# Nanobody mutations against a bacterial AAA domain-containing protein

Target, a bacterial AAA domain-containing protein or one domain of it: MNDTAAPSAEPLRDLPTGRFSGRDAFQQLVRDAIATAARDGWQEIFVSDAHFHDWPLGERAVVEALQDWARSGRRFTMLACSYDDVIRRHARFVRWRSTWDHIITCRRSPAADPLDLPSALWSPRWVLHRLDPERCVGVTGSEADRRVLLRETLNEWVRSKSAPGFPSTTLGL

Starting nanobody (VHH), 115 residues: QLQLVESGGGLVQAGGSMRLSCAASRNIYLALIGWHRQAPGKQRELVAKILFDRTYYADSVKGRFTISRDNTKNTVYLQMNSLKVEDTAVYYCAAVTELGFNRYWGQGTQVTVSS

The site on the target combines strand, helix and loop surfaces. The strands contribute Arg19, Ser21, His129, Leu131, Asp132, Val137, Gly138 and Val139. Helices supply Leu115, Asp116, Arg146, Leu149, Leu150, Thr153 and Trp157, and loops add Asp113, Pro118, Glu134 and Arg135.

All structures and binding effects here are computed from modelled interfaces, and none is measured. Each mutant is built on and compared with the parent sequence, meaning the best design up to that point. Numbering is sequential along each chain and follows no antibody scheme. Residues below belong to the nanobody unless marked as the target's.

## The three binding loops

The first mutant combines Glu98 to Trp with Asn102 to Val, both in CDR3. The starting nanobody cannot be placed reliably on the target, so neither original residue has a known partner. Predicted binding deteriorates versus the parent sequence. The mutant's placement is also uncertain. Trading two polar side chains for hydrophobic ones may remove useful polar interactions, but the two effects cannot be separated.

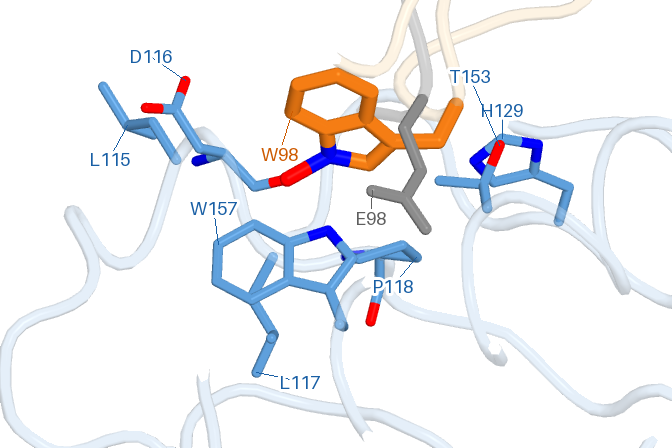
Glu98 to Trp, with the parent laid onto the mutant's pose, showing the old side chain in gray, the new one in orange, and target Leu115, Asp116, Leu117, Pro118, His129, Thr153 and Trp157 in blue. Each close-up shows one of several predicted models, with close polar atoms joined by dashes; the text counts only contacts that most of the models share.

Leu32 to Asn puts a polar amide at a CDR1 position whose contacts are undefined. The prediction flags a possible loss of affinity. No dependable binding geometry emerges, so it is only an inference that the hydrophobic character of leucine is useful here.

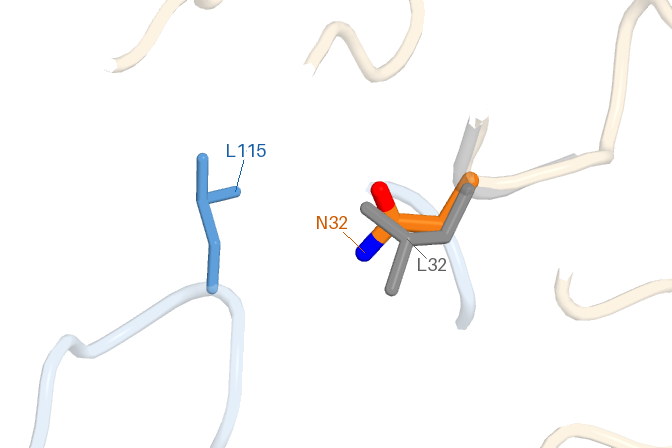
Leu32 to Asn beside target Leu115, with the parent laid onto the mutant's pose.

Leu51 to Phe in CDR2 comes with Arg103 to Met in CDR3, again without assignable contacts for the old residues. Computed against the target, the pair falls below the parent sequence. The complex stays unresolved, and either the added bulk at 51 or the lost positive charge at 103 could be responsible.

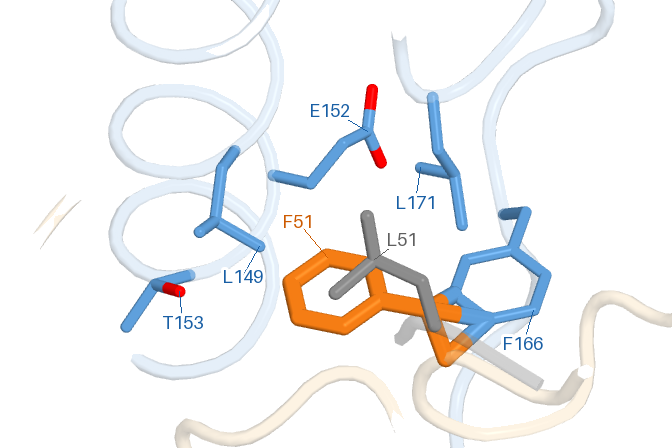
Leu51 to Phe with target Leu149, Glu152, Thr153, Phe166 and Leu171, the parent superimposed on the mutant's pose.

Tyr56 to Arg exchanges a CDR2 aromatic ring, with no established partner, for a flexible, positively charged side chain. One would expect this mutant to bind more weakly than the parent sequence. Its orientation on the target is unsettled, leaving no contacts to explain the decline.

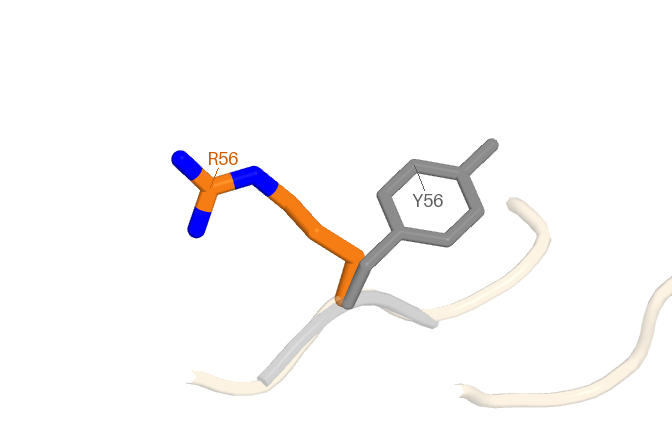
Tyr56 to Arg, with the parent laid onto the mutant's pose and no target residue close enough to draw.

Glu98 to Leu removes a negative charge from CDR3, at a position whose target neighbours are undetermined. Once the mutation is made, the modelled interaction is undermined. The nanobody still lacks a reliable placement. Both hydrophobic replacements of Glu98 accompany a decline, which suggests that the carboxylate is useful.

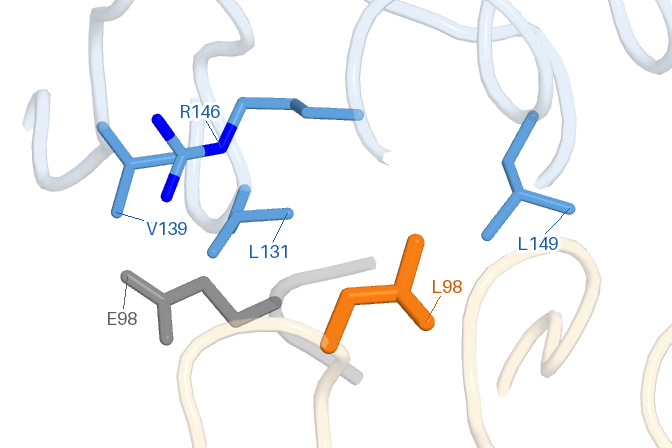
Glu98 to Leu with target Leu131, Val139, Arg146 and Leu149.

Tyr56 to Gly removes the side chain of the CDR2 tyrosine, whose contacts remain unknown. Benchmarked against the parent sequence, the mutant ranks lower for predicted binding. It yields no trustworthy complex. Since arginine and glycine both fall short, the ring may contribute to the interface or to the nanobody's local structure.

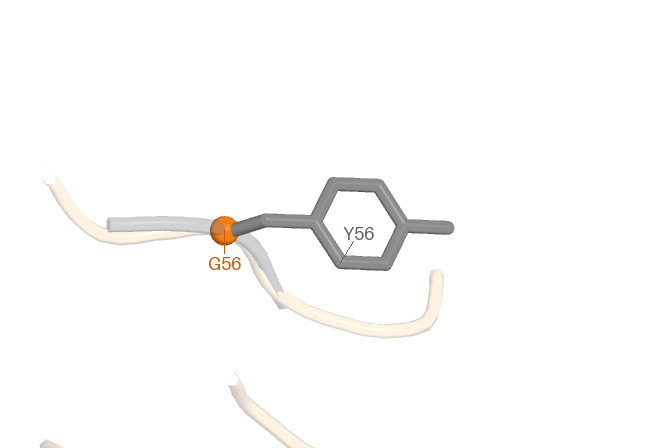
Tyr56 to Gly, with the parent superimposed on the mutant's pose and no target residue within drawing range.

Phe101 to Ser replaces a large CDR3 aromatic residue, also without defined partners, with a small polar one. Computed binding worsens relative to the parent sequence. The loss of hydrophobic surface is a plausible cause, although the mutant's geometry is too uncertain to show it.

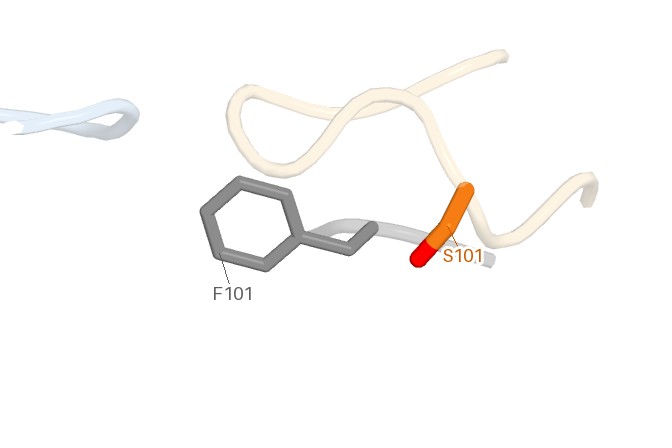
Phe101 to Ser, with the parent laid onto the mutant's pose and no target residue near enough to show.

Ile33 to Val shortens a branched CDR1 side chain by one carbon, at another position without assignable contacts. The prediction flags a possible gain in affinity, and this mutant becomes the parent sequence. The nanobody now adopts a defined position on the target, yet Val33 makes no consistent contact with it. The benefit is therefore probably indirect, perhaps through internal packing that alters how the loops are presented.

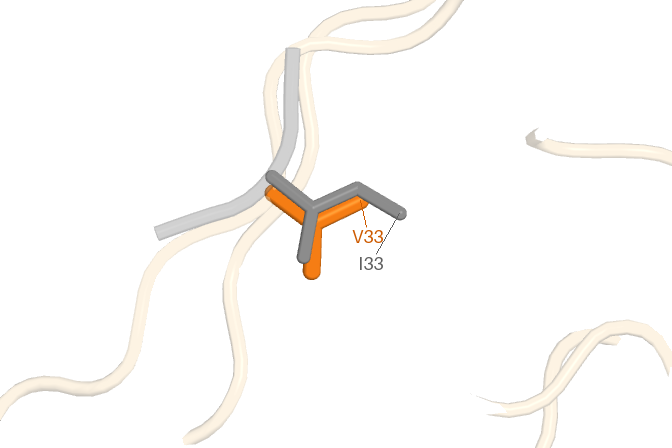
Ile33 to Val, with no target residue close enough to draw.

## Target Leu131, Arg135 and the Thr153 helix

With Val33 carried forward, Ala31 to Pro in CDR1 is paired with Val96 to Asp in CDR3. Ala31 has no persistent target partner, whereas Val96 rests against target Leu131. The calculation places this mutant far below the parent sequence, and the defined binding geometry is lost. A carboxylate beside a leucine would be costly to bury, and proline could distort CDR1, so either mutation may be responsible.

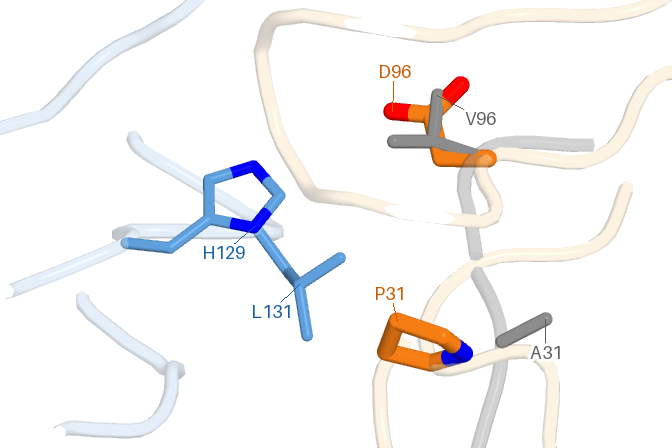
Val96 to Asp and Ala31 to Pro with target His129 and Leu131, the mutant laid onto the parent's pose.

Tyr56 to Glu is combined with Phe101 to His. In the parent sequence, Tyr56 grazes target Arg135, while Phe101 nestles among target His129, Leu149, Leu150 and Thr153. The mutant is expected to bind far more weakly, and it cannot be placed reliably. Histidine is smaller and more polar than phenylalanine and probably suits the target leucines less well. Glutamate might attract target Arg135, but any such benefit fails to rescue the pair. Both positions have also fared poorly in single mutants, so both may contribute.

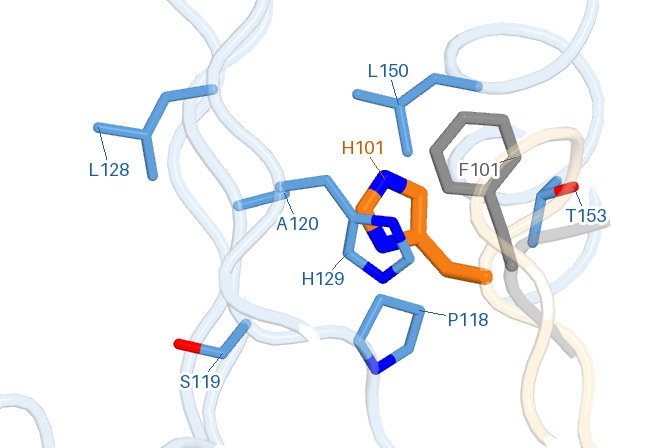
Phe101 to His with target Pro118, Ser119, Ala120, Leu128, His129, Leu150 and Thr153, the mutant laid onto the parent's pose.

Gly100 to Ala and Asn102 to Leu flank Phe101 in CDR3. Gly100 makes marginal contact with target Thr153, and Asn102 forms a hydrogen bond to target Trp157. With both mutations in place, the predicted interaction is severely weakened, and no dependable contacts remain. A leucine side chain cannot form a hydrogen bond, and alanine may restrict a backbone shape available to glycine. Their shares of the loss are unknown.

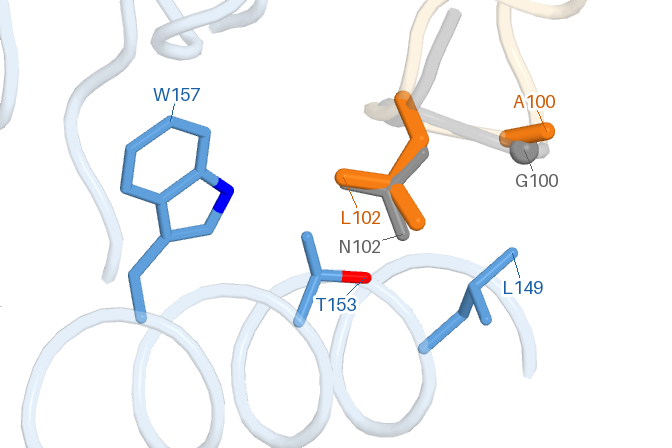
Asn102 to Leu and Gly100 to Ala with target Leu149, Thr153 and Trp157.

## The strand surface around target Leu131 and Val137

Leu32 to Asn recurs, now alongside Val33, where Leu32 lightly brushes target Leu131. Compared with the parent sequence, the mutant ranks far lower for predicted binding, and its placement becomes uncertain. Such a light contact hardly explains so large a loss. Asparagine is disfavored in both backgrounds, so leucine may also help to organize CDR1.

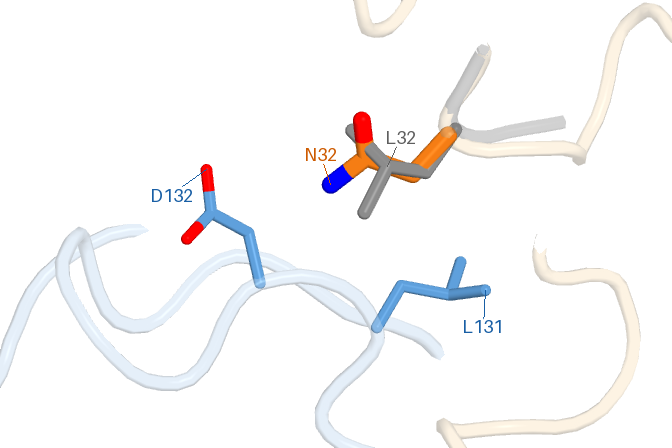
Leu32 to Asn with target Leu131 and Asp132, the mutant superimposed on the parent's pose.

Val96 to Leu lengthens the CDR3 side chain that lies against target Leu131. Predicted binding deteriorates sharply versus the parent sequence. The complex is no longer well defined. Because hydrophobic character is retained, the likely difficulty is how the larger side chain fits among its present neighbours.

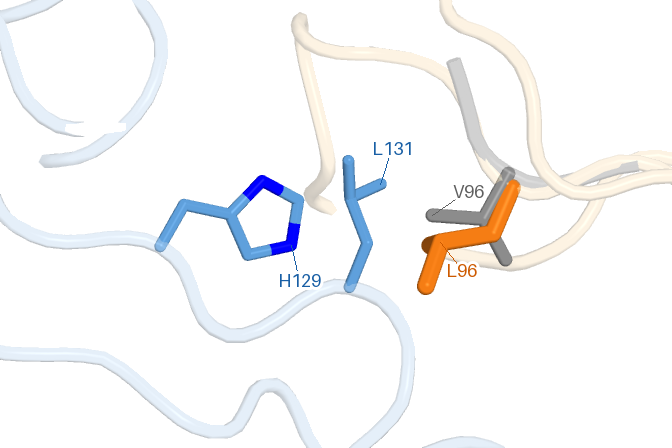
Val96 to Leu with target His129 and Leu131, the mutant laid onto the parent's pose.

Ile28 to Val in CDR1 accompanies Leu51 to Val in CDR2. Ile28 has no regular contact with the target, while Leu51 lies against target Leu131 and Val137. The prediction suggests little or no change in affinity, and the parent sequence is retained.

Val28 likewise has no regular partner, and Val51 keeps target Val137 but gives up target Leu131. Phe52 gains contact with target Leu131 and Val139, Glu98 loses its contact with target Val139, and Lys49 approaches the similarly charged target Arg135. These gains and losses may roughly cancel.

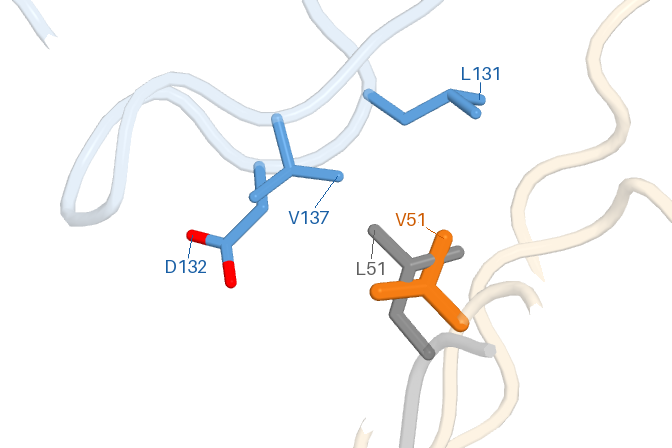
Leu51 to Val with target Leu131, Asp132 and Val137.

Leu51 to Val is next combined with Val96 to Leu. In the parent sequence, both original residues meet target Leu131, and Leu51 also reaches target Val137. The calculation places this mutant far above the parent sequence, and both mutations are kept.

Val51 now sits against target Asp132 and Val137, while Leu96 holds the contact with target Leu131. Leu32 also settles more fully onto that leucine. Lys49 again lies near target Arg135, a potential repulsion that is apparently tolerated.

Leu96 is strongly disfavored with Leu51 but strongly favored with Val51, whereas Val51 paired with Val28 changes little. The two positions therefore appear coupled. A plausible reading is that shortening residue 51 makes room around target Leu131 for a longer residue 96.

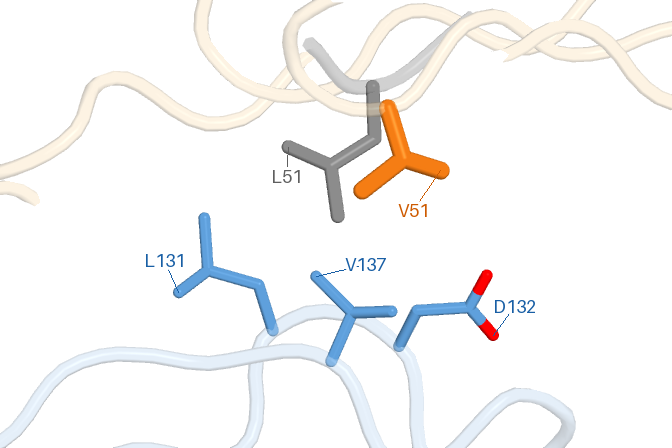
Leu51 to Val beside target Leu131, Asp132 and Val137.

## The complete interface

The best design overall carries Ile33 to Val, Leu51 to Val and Val96 to Leu. It has a confidently modelled interface and ranks far above the starting nanobody for predicted binding.

Final sequence: QLQLVESGGGLVQAGGSMRLSCAASRNIYLALVGWHRQAPGKQRELVAKIVFDRTYYADSVKGRFTISRDNTKNTVYLQMNSLKVEDTAVYYCAALTELGFNRYWGQGTQVTVSS

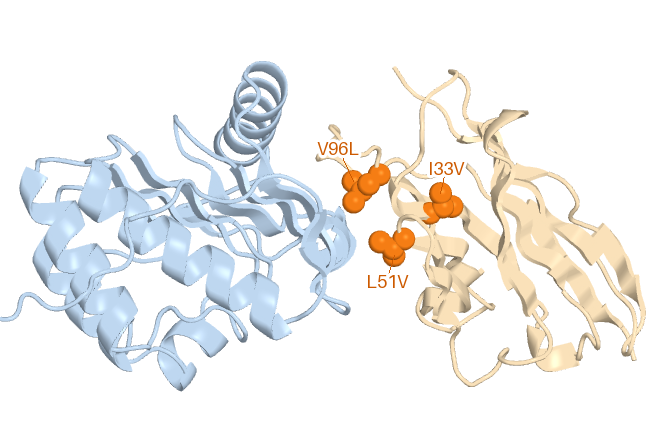
The whole final complex, with the target in pale blue, the nanobody in pale orange and the side chains that differ from the start as orange spheres.

On the target's strands, the predictions favor aliphatic side chains whose sizes are matched to one another. Leu32 and Leu96 cover target Leu131, with the shorter Val51 against target Asp132 and Val137. Phe52 extends this surface to target Arg19 and Val137, and Tyr56 lies against target Arg135. Valine is preferred to isoleucine at 33, apparently in a supporting role. In CDR3, the predictions favor a nonpolar aromatic ring at 101, set among target His129, Leu149, Leu150 and Thr153.

Polar contacts complete the modelled interface. Glu98 forms a salt bridge with target Arg19 and Asn102 a hydrogen bond with target Trp157, which supports keeping an acid and a hydrogen-bonding side chain there, although 102 is never mutated alone. Lys49 forms salt bridges with target Asp132 and Glu134, Arg103 hydrogen-bonds to the backbone of target Leu115, and framework Trp105 does so to target Asp116. Leu99 also rests against target Arg146. No mutant isolates the contribution of these further residues.

The predictions argue against a polar residue such as Asn at 32 or Ser at 101, a hydrophobic replacement for Glu98, and removal of the Tyr56 ring. They also disfavor leucine at both 51 and 96 together. Around target Leu131, they favor choosing the two side chains as a pair, with valine at 51 and leucine at 96.